# Editing a minibinder against a stress-response A/B barrel protein

A tryptophan marks one end of a valine-rich β-strand in the target, a bacterial stress-response A/B barrel domain-containing protein. That strand, its neighbours and nearby helices form the site for a 66-residue minibinder.

Target sequence: MAAGFMLSCQNQPSQEEKTVEKVIEKKIIKGEKVLRHVVLFKFKDESSAEDVKKVEDAFLGLSSKIEQIQDLEWGINNSPEGLDQGFTHCFLVTFASEEDRAIYLPHPDHKAFVDVLGPHLDKVLVVDYWTAD

Starting binder: QSMYELLDRESGAEVYNLDPDNNPDSDPEIRARRRAELEALLRELLRAKSPGERERIRRAILSAIV

The predicted pose of the binder on its target:
């Protein structure tokens, strides 16, 4: 269907209509910058797969409890180079702003998650960044 | 030694890179509040008298970074 809207009865848009549509599309696809909060874990050798599963579930559960978490993605490290310093887990939390991250960190549900994490955590690496244009 | 090294030692953090001076896009007021929070945690750690107090402070440090 090649119908114009509001501006014309033409089946194909004019040069001016194409320009307006392109500006609207360019404006729509220009995404906002988001703040990424990347957390890598290495767990203690003595912690079981069940212990680690509880930590995984607790972290993932934060998405439904903390409104400021825009998105949460995670995975198990499978990097082949041996340059990962022993980190096994990577969680990527997305915030709309530094203010939202500042609400997340002291949030009661986040503190409860840290209580699940703490007994099993060997080391952690945290990297935060704004997405690039 | 920097504040970040002391917090790393207590929390098990390998690298802590939230230094506001290394983030030119950071809101200055948020940077200052964050620095004050981390400094307060360091002062509590230096004054801790029992294993229970140190564990509480370790949890507080982890909550501030993960």
């Amino acid at each position: 269907m090649a119908a114009g809207f509001m501006l014309s009865c033409q089946n194909q848009p004019s040069q001016e209509e194409k320009t307006v549509e392109k500006v609207i599309e360019k404006k729509i696809i220009k995404g906002e910058k988001v703040l990424r909060h990347v957390v890598l874990f290495k767990f203690k050798d003595e912690s079981s797969a069940e212990d680690v599963k509880k930590v995984e579930d607790a972290f993932l559960g934060l998405s439904s409890k903390i409104e400021q978490i825009q998105d949460l993605e995670w995975g198990i490290n499978n990097s082949p180079e041996g340059l990962d310093q022993g980190f096994t887990h990577c969680f990527l939390v997305t915030f709309a702003s530094e203010e939202d991250r500042a609400i997340y960190l002291p949030h009661p549900d986040h503190k409860a998650f840290v209580d699940v994490l703490g007994p099993h955590l060997d080391k952690v690496l945290v990297v935060d960044y704004w997405t690039a244009d | 030694q920097s504040m970040y090294e002391l917090l790393d030692r207590e929390s098990g953090a390998e690298v802590y890179n939230l230094d506001p001076d290394n983030n030119p896009d950071s809101d200055p007021e948020i940077r200052a509040r964050r620095r004050a929070e981390l400094e307060a945690l360091l002062r509590e750690l230096l004054r801790a008298k029992s294993p229970g107090e140190r564990e509480r402070i370790r949890r507080a440090i982890l909550s501030a970074i993960v």

All structures and changes in binding described here are predictions, not measurements.

Initially, the binder's strand pairs with the target at Val124, and the following loop reaches the target's Glu98 and Trp130. The binder's last residue, Val66, rests against the target's Phe41 and Leu117, while its backbone hydrogen-bonds to the target's His37 and Tyr104.

## Design 1

Is V15M, in the binder's strand, predicted to be affinity-enhancing, affinity-reducing or neutral?

Result: Neutral. Val15 only grazes the target's Val124 and Val126, and the longer methionine finds no lasting contact. The starting binder remains the running best.

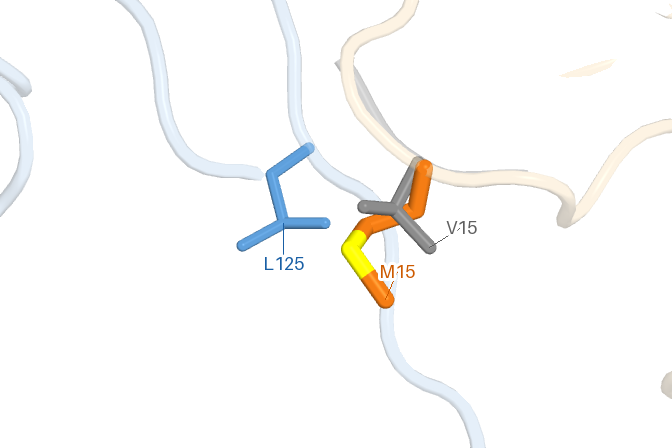
V15M beside target Leu125, with the old side chain gray, the new one orange and the target's residues blue. Throughout, dashed lines are the polar contacts of just the one model drawn; the description keeps to bonds found in a majority of the models.

## Design 2

Do N17L and L18I, where strand meets loop, reduce predicted binding?

Result: No, binding holds. Leu17 settles against the target's Val126, which Asn17 merely brushed. Ile18, unlike Leu18, makes a backbone hydrogen bond with that valine and touches the target's Val127. These contacts bring no clear benefit, and neither edit is kept.

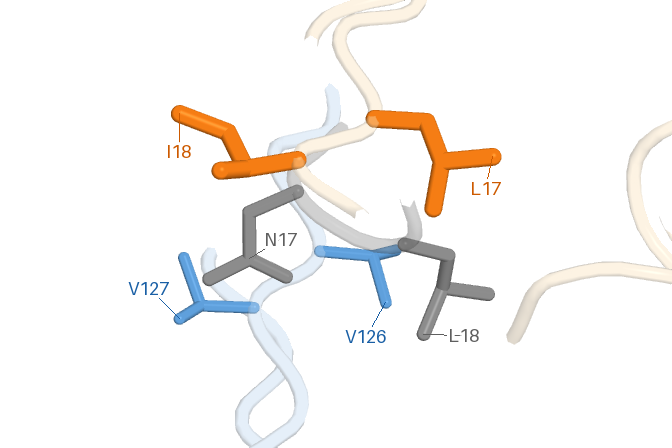
L18I and N17L near target Val126 and Val127, with the old binder overlaid on the new pose.

## Design 3

How do G12S, before the strand, and R59M, L62M and V66L, toward the C-terminus, affect predicted binding?

Result: Very unfavourably, and the edits are dropped. No reliable pose emerges. Methionine cannot reproduce Arg59's salt bridge to the target's Asp115, and leucine may fit poorly where Val66 sat, but no single edit can be blamed.

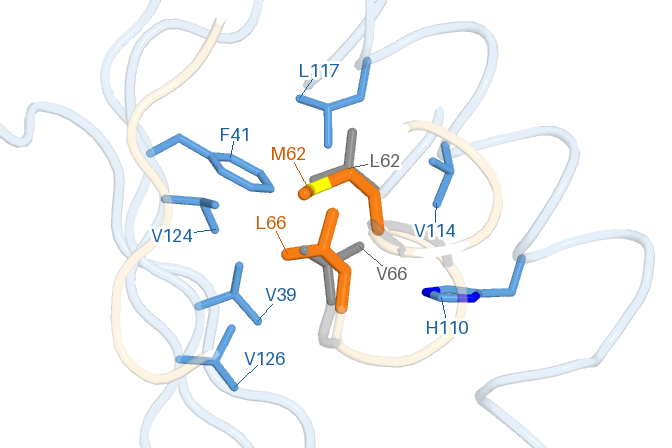
V66L and L62M among target residues including Phe41, Val114 and Leu117.

## Design 4

Which is predicted to bind more strongly, the running best or the variant with A13I, D27H, R59K and V66W?

Result: The running best, by far, so it stays. The variant cannot be placed with confidence. Lysine preserves Arg59's charge, whereas tryptophan is much larger than Val66. Crowding near the target's Phe41 is plausible, though not isolated.

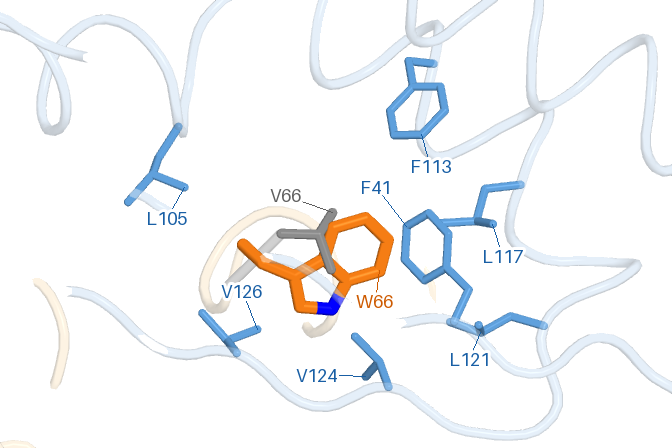
V66W among target residues including Phe41, Phe113 and Leu117.

## Design 5

Is N17D, in the strand, expected to enhance affinity, reduce it or leave it unchanged?

Result: Enhance it, and N17D is carried forward. Asn17 skimmed the target's Val126 to Asp128, and Asp17 has no stable contact, so the benefit seems indirect. Binder Glu14 gains packing with the target's Leu125 and a backbone hydrogen bond with its Val126, while binder Leu18 meets the target's Val127. The paired strands may simply sit together better.

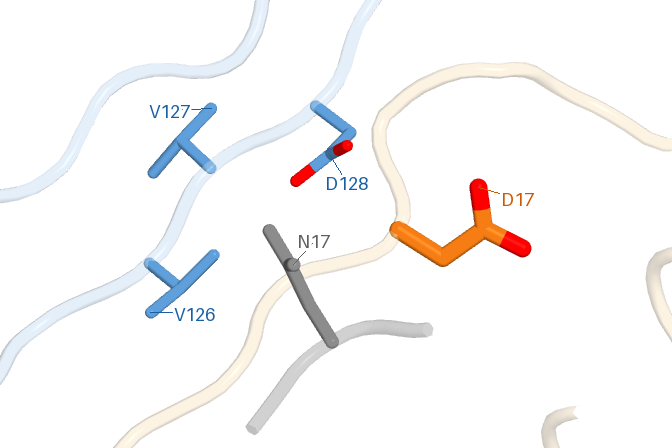
N17D alongside target Val126, Val127 and Asp128.

## Design 6

Do R58Y, in the third helix, and V66Q reduce predicted binding?

Result: Yes, greatly, and both are discarded. There is no dependable pose to inspect. The edits remove Arg58, which donates hydrogen bonds to the target's backbone at Gly118 and Leu121, and replace the nonpolar Val66 with a polar amide. Either could be costly.

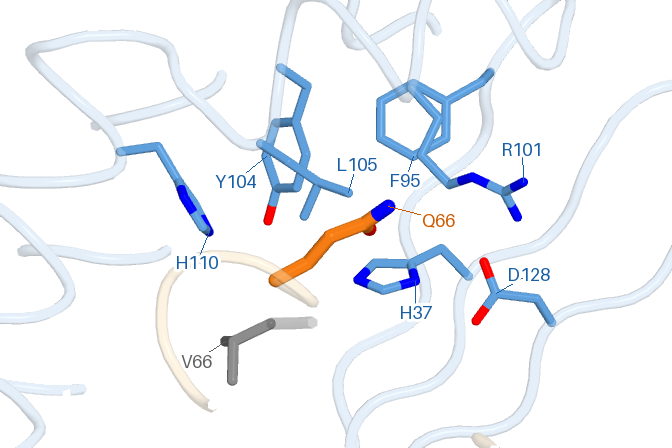
V66Q overlaid on the earlier design's pose, near target residues including His37, Tyr104 and His110.

## Design 7

What is the predicted effect on binding of L18R, D27N, I30K and V66Y?

Result: Binding suffers badly, so Design 5 stays. The pose is again uncertain. Charged side chains replace Leu18, which lay against the target's Val127, and Ile30, which lay against its Glu98 and Glu99. Still, every design lacking a reliable pose so far enlarges Val66, which makes that position the common suspect.

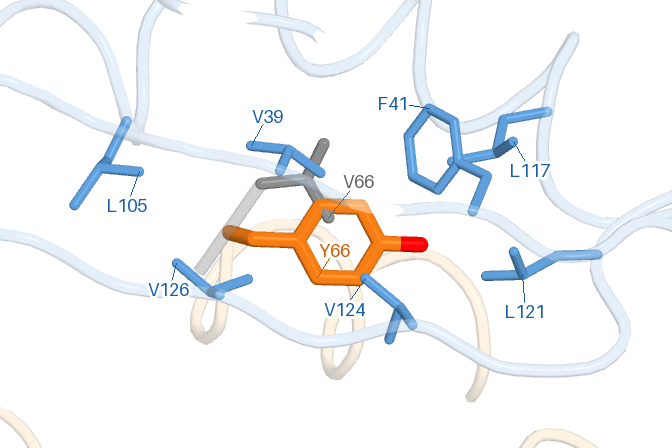
V66Y among target residues including Val39, Phe41 and Leu117.

## Design 8

How does the loop edit D19N rank against the running best in predicted binding?

Result: They look equivalent, and the edit is not kept. Asp19 lies near the target's Glu98, another negative charge. Neutral asparagine removes that pairing and rests on the target's Tyr129 and Trp130, yet the apparently better chemistry yields no clear gain.

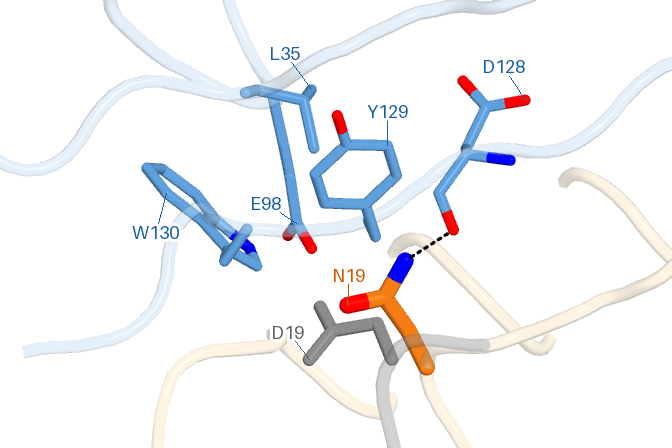
D19N with target residues including Glu98, Tyr129 and Trp130.

## Design 9

Are the strand edits V15I and Y16I together predicted to be affinity-enhancing, affinity-reducing or neutral?

Result: Strongly affinity-reducing, and the pair is rejected. Ile15 now meets the target's Val124, and Ile16 keeps Tyr16's contact with the target's Leu125. However, binder Glu14 loses its backbone bond to the target's Val126 and gains one to its Asp122, while binder Gly12 lets go of the target's Val124. The strand appears to slip into a poorer register.

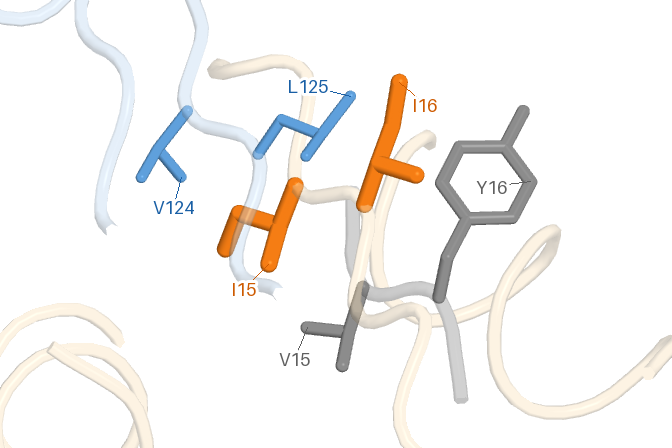
Y16I and V15I near target Val124 and Leu125, with the old binder overlaid on the new pose.

## Design 10

Do Y16I and the third-helix edit L62I reduce predicted binding?

Result: No, they increase it, and both are kept. Ile16 retains tyrosine's contacts with the target's Leu125 and Val126 and extends backbone pairing to its Asp128. Ile62, like leucine, lies against the target's Val114 and Leu121. Isoleucine's β-branched shape suits strands, which may help at position 16, though neither edit is isolated. The contrast with Design 9 casts suspicion on V15I.

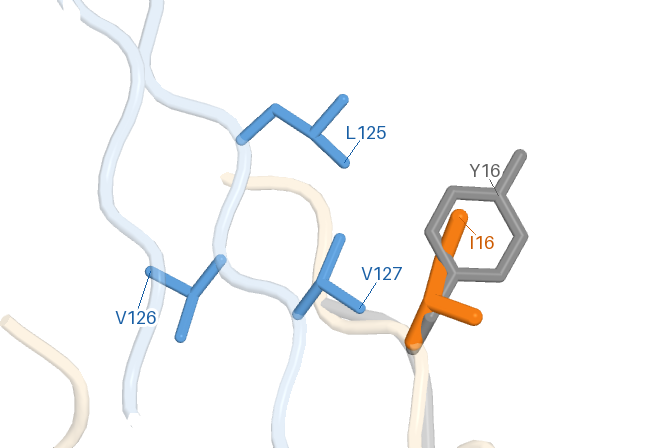
Y16I alongside target Leu125, Val126 and Val127.

## Design 11

How do the loop edits D19N, P20S and D27N, with R47A in the second helix, affect predicted binding?

Result: Favourably, and all are carried forward. Ser20 hydrogen-bonds to the target's Trp130, where proline had no lasting contact. Binder Asn23 also settles on that tryptophan, as binder Asp25 loses its hold on it and on the target's Lys33.

Asn19 and Asn27 keep the aspartates' packing and hydrogen bonds without placing negative charge near the target's Glu98 and Glu99. Position 47 has no steady contact either way. D19N alone was neutral earlier, so the gain may depend on the other edits or the changed background.

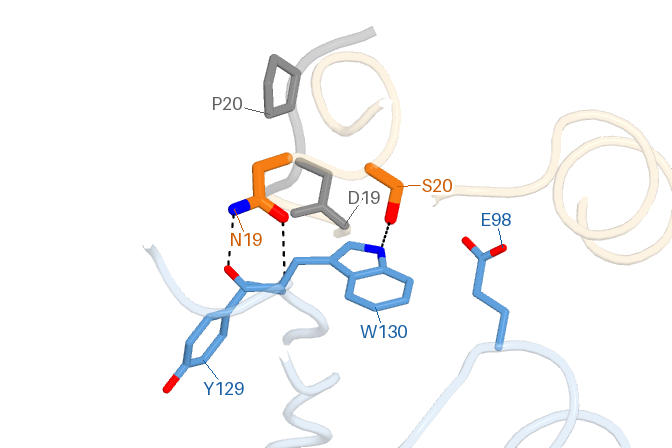
D19N and P20S near target Glu98, Tyr129 and Trp130.

## Design 12

Which has the stronger modelled binding, the running best or the variant with I16Y, N23M, D25Y and R58L?

Result: The running best, by a wide margin, so it stays. Met23 loses asparagine's contacts with the target's Lys33 and Trp130, and Leu58 cannot supply arginine's hydrogen bond to the target's Leu121 backbone. Tyr25 reaches the target's Glu98 and Arg101, but the pose moves, and Tyr16 pairs with the target's Val124 in place of its Asp128. This slippage resembles Design 9.

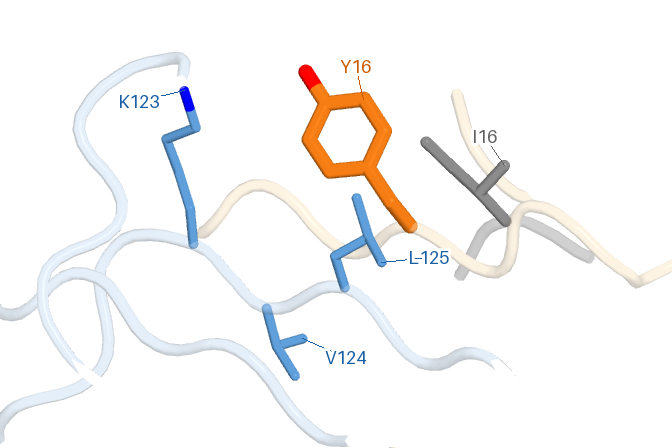
I16Y near target Lys123, Val124 and Leu125, with the old binder overlaid on the new pose.

## Design 13

Is the loop edit D25P predicted to be affinity-enhancing, affinity-reducing or neutral?

Result: Affinity-reducing, and it is dropped. Proline leans on the target's Trp130, which Asp25 only brushed, but binder Ser20 and Asn23 lose their contacts with it. Proline's restricted backbone probably reshapes the loop.

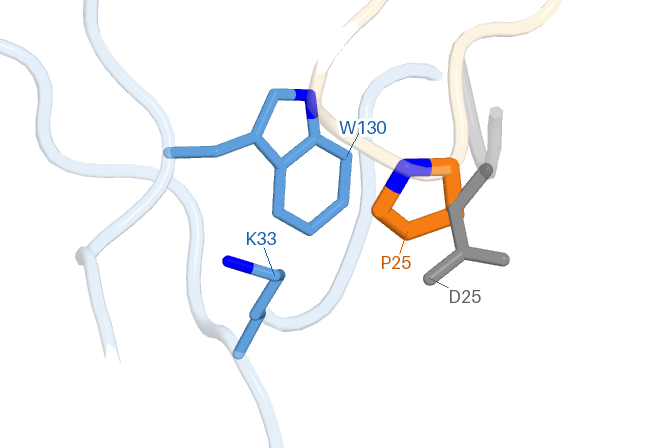
D25P beside target Lys33 and Trp130.

## Design 14

Do N23Y and R58T reduce predicted binding?

Result: Yes, sharply, and neither is kept. Tyr23 touches the target's Lys33 and Trp130 but lacks asparagine's hydrogen bond to the lysine, and binder Ser20 loses its bond to the tryptophan. Threonine seems too short to reach the target's Leu121 backbone as Arg58 did. Either edit could be responsible.

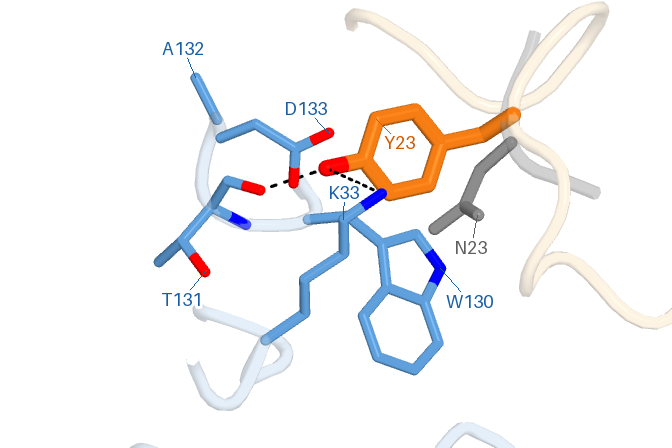
N23Y with target residues including Lys33 and Trp130.

## Design 15

What effect is R34H, in the second helix, expected to have on binding?

Result: Neutral, and the running best is unchanged. Arg34 forms a salt bridge with the target's Asp128 but lies near its positively charged Arg101. Histidine only grazes the target's Leu105, so the lost attraction and lost repulsion may cancel.

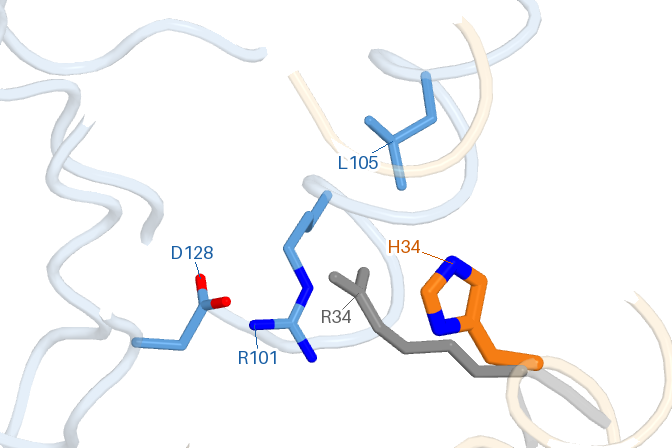
R34H near target Arg101, Leu105 and Asp128.

## Design 16

How does the variant with I16Y, D17E, N27D and I62L rank against the running best?

Result: The running best is predicted to bind more strongly and is retained. Tyr16 and Leu62 preserve the isoleucines' contacts, and Glu17 remains marginal. Asp27 returns negative charge near the target's Glu99, and binder Asn19 loses its packing on the target's Tyr129 and Trp130. Restoring binder Arg59's salt bridge to the target's Asp115 apparently does not compensate.

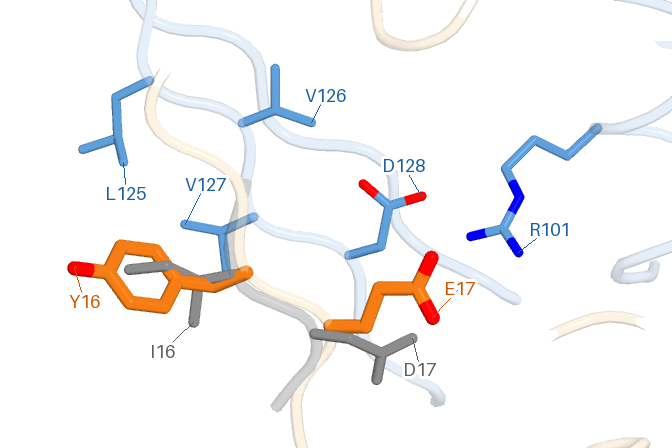
I16Y and D17E with target Arg101 and Leu125 through Asp128.

## Design 17

Are E14L, I16H, N23L and V66I together predicted to enhance affinity, reduce it or leave it unchanged?

Result: Reduce it greatly, and all are discarded. Leu14 preserves glutamate's contacts, but His16 loses packing with the target's Leu125, and Leu23 releases the target's Lys33 and Trp130. Ile66 reaches the target's Val39, Phe113 and Val114, so it may be tolerated, with the damage arising in the strand and loop.

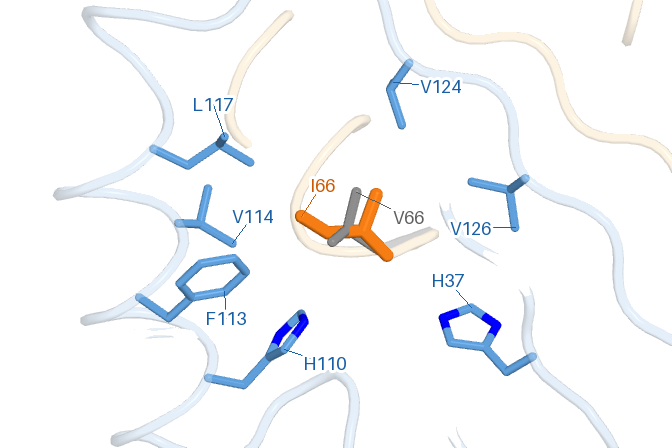
V66I among target residues including His37, Phe113 and Val114.

## What this target wants

Design 11 is the overall best, with far better predicted binding than the start. It carries Y16I, N17D, D19N, P20S, D27N, R47A and L62I.

Final binder: QSMYELLDRESGAEVIDLNSDNNPDSNPEIRARRRAELEALLRELLAAKSPGERERIRRAIISAIV

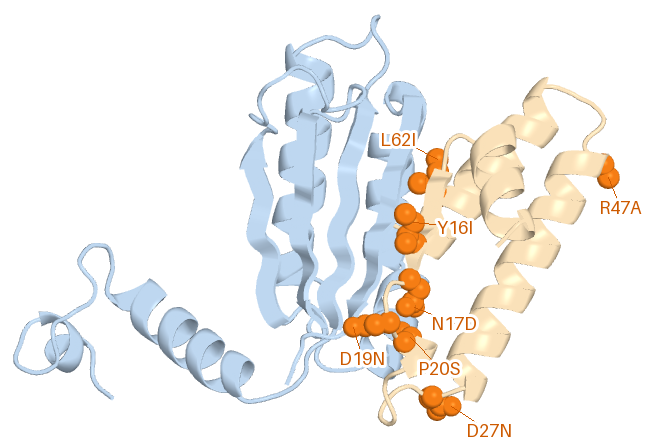
The final complex, with the target pale blue, the binder pale orange and side chains that differ from the start as orange spheres.

The predictions favor a binder that pairs its backbone, through Gly12, Glu14, Ile16 and Leu18, with the target's strand from Val124 to Asp128. Aspartate is preferred to asparagine at binder position 17. Isoleucine at position 16 suits the target's Leu125, provided the register holds.

In the loop, they favor small, neutral, polar side chains: Asn19, Ser20 and Asn23 around the target's Trp130, and Asn27 beside its acidic Glu98 and Glu99. Toward the C-terminus, they favor a long hydrogen-bond donor at Arg58, a branched hydrophobe at Ile62 and a compact one at Val66, against the target's Phe41.

They disfavor proline at binder position 25 and edits that slide the strand. Replacing Asn23 or Arg58, or putting a bulky or polar residue at position 66, also looks risky, although that evidence comes only from combined edits.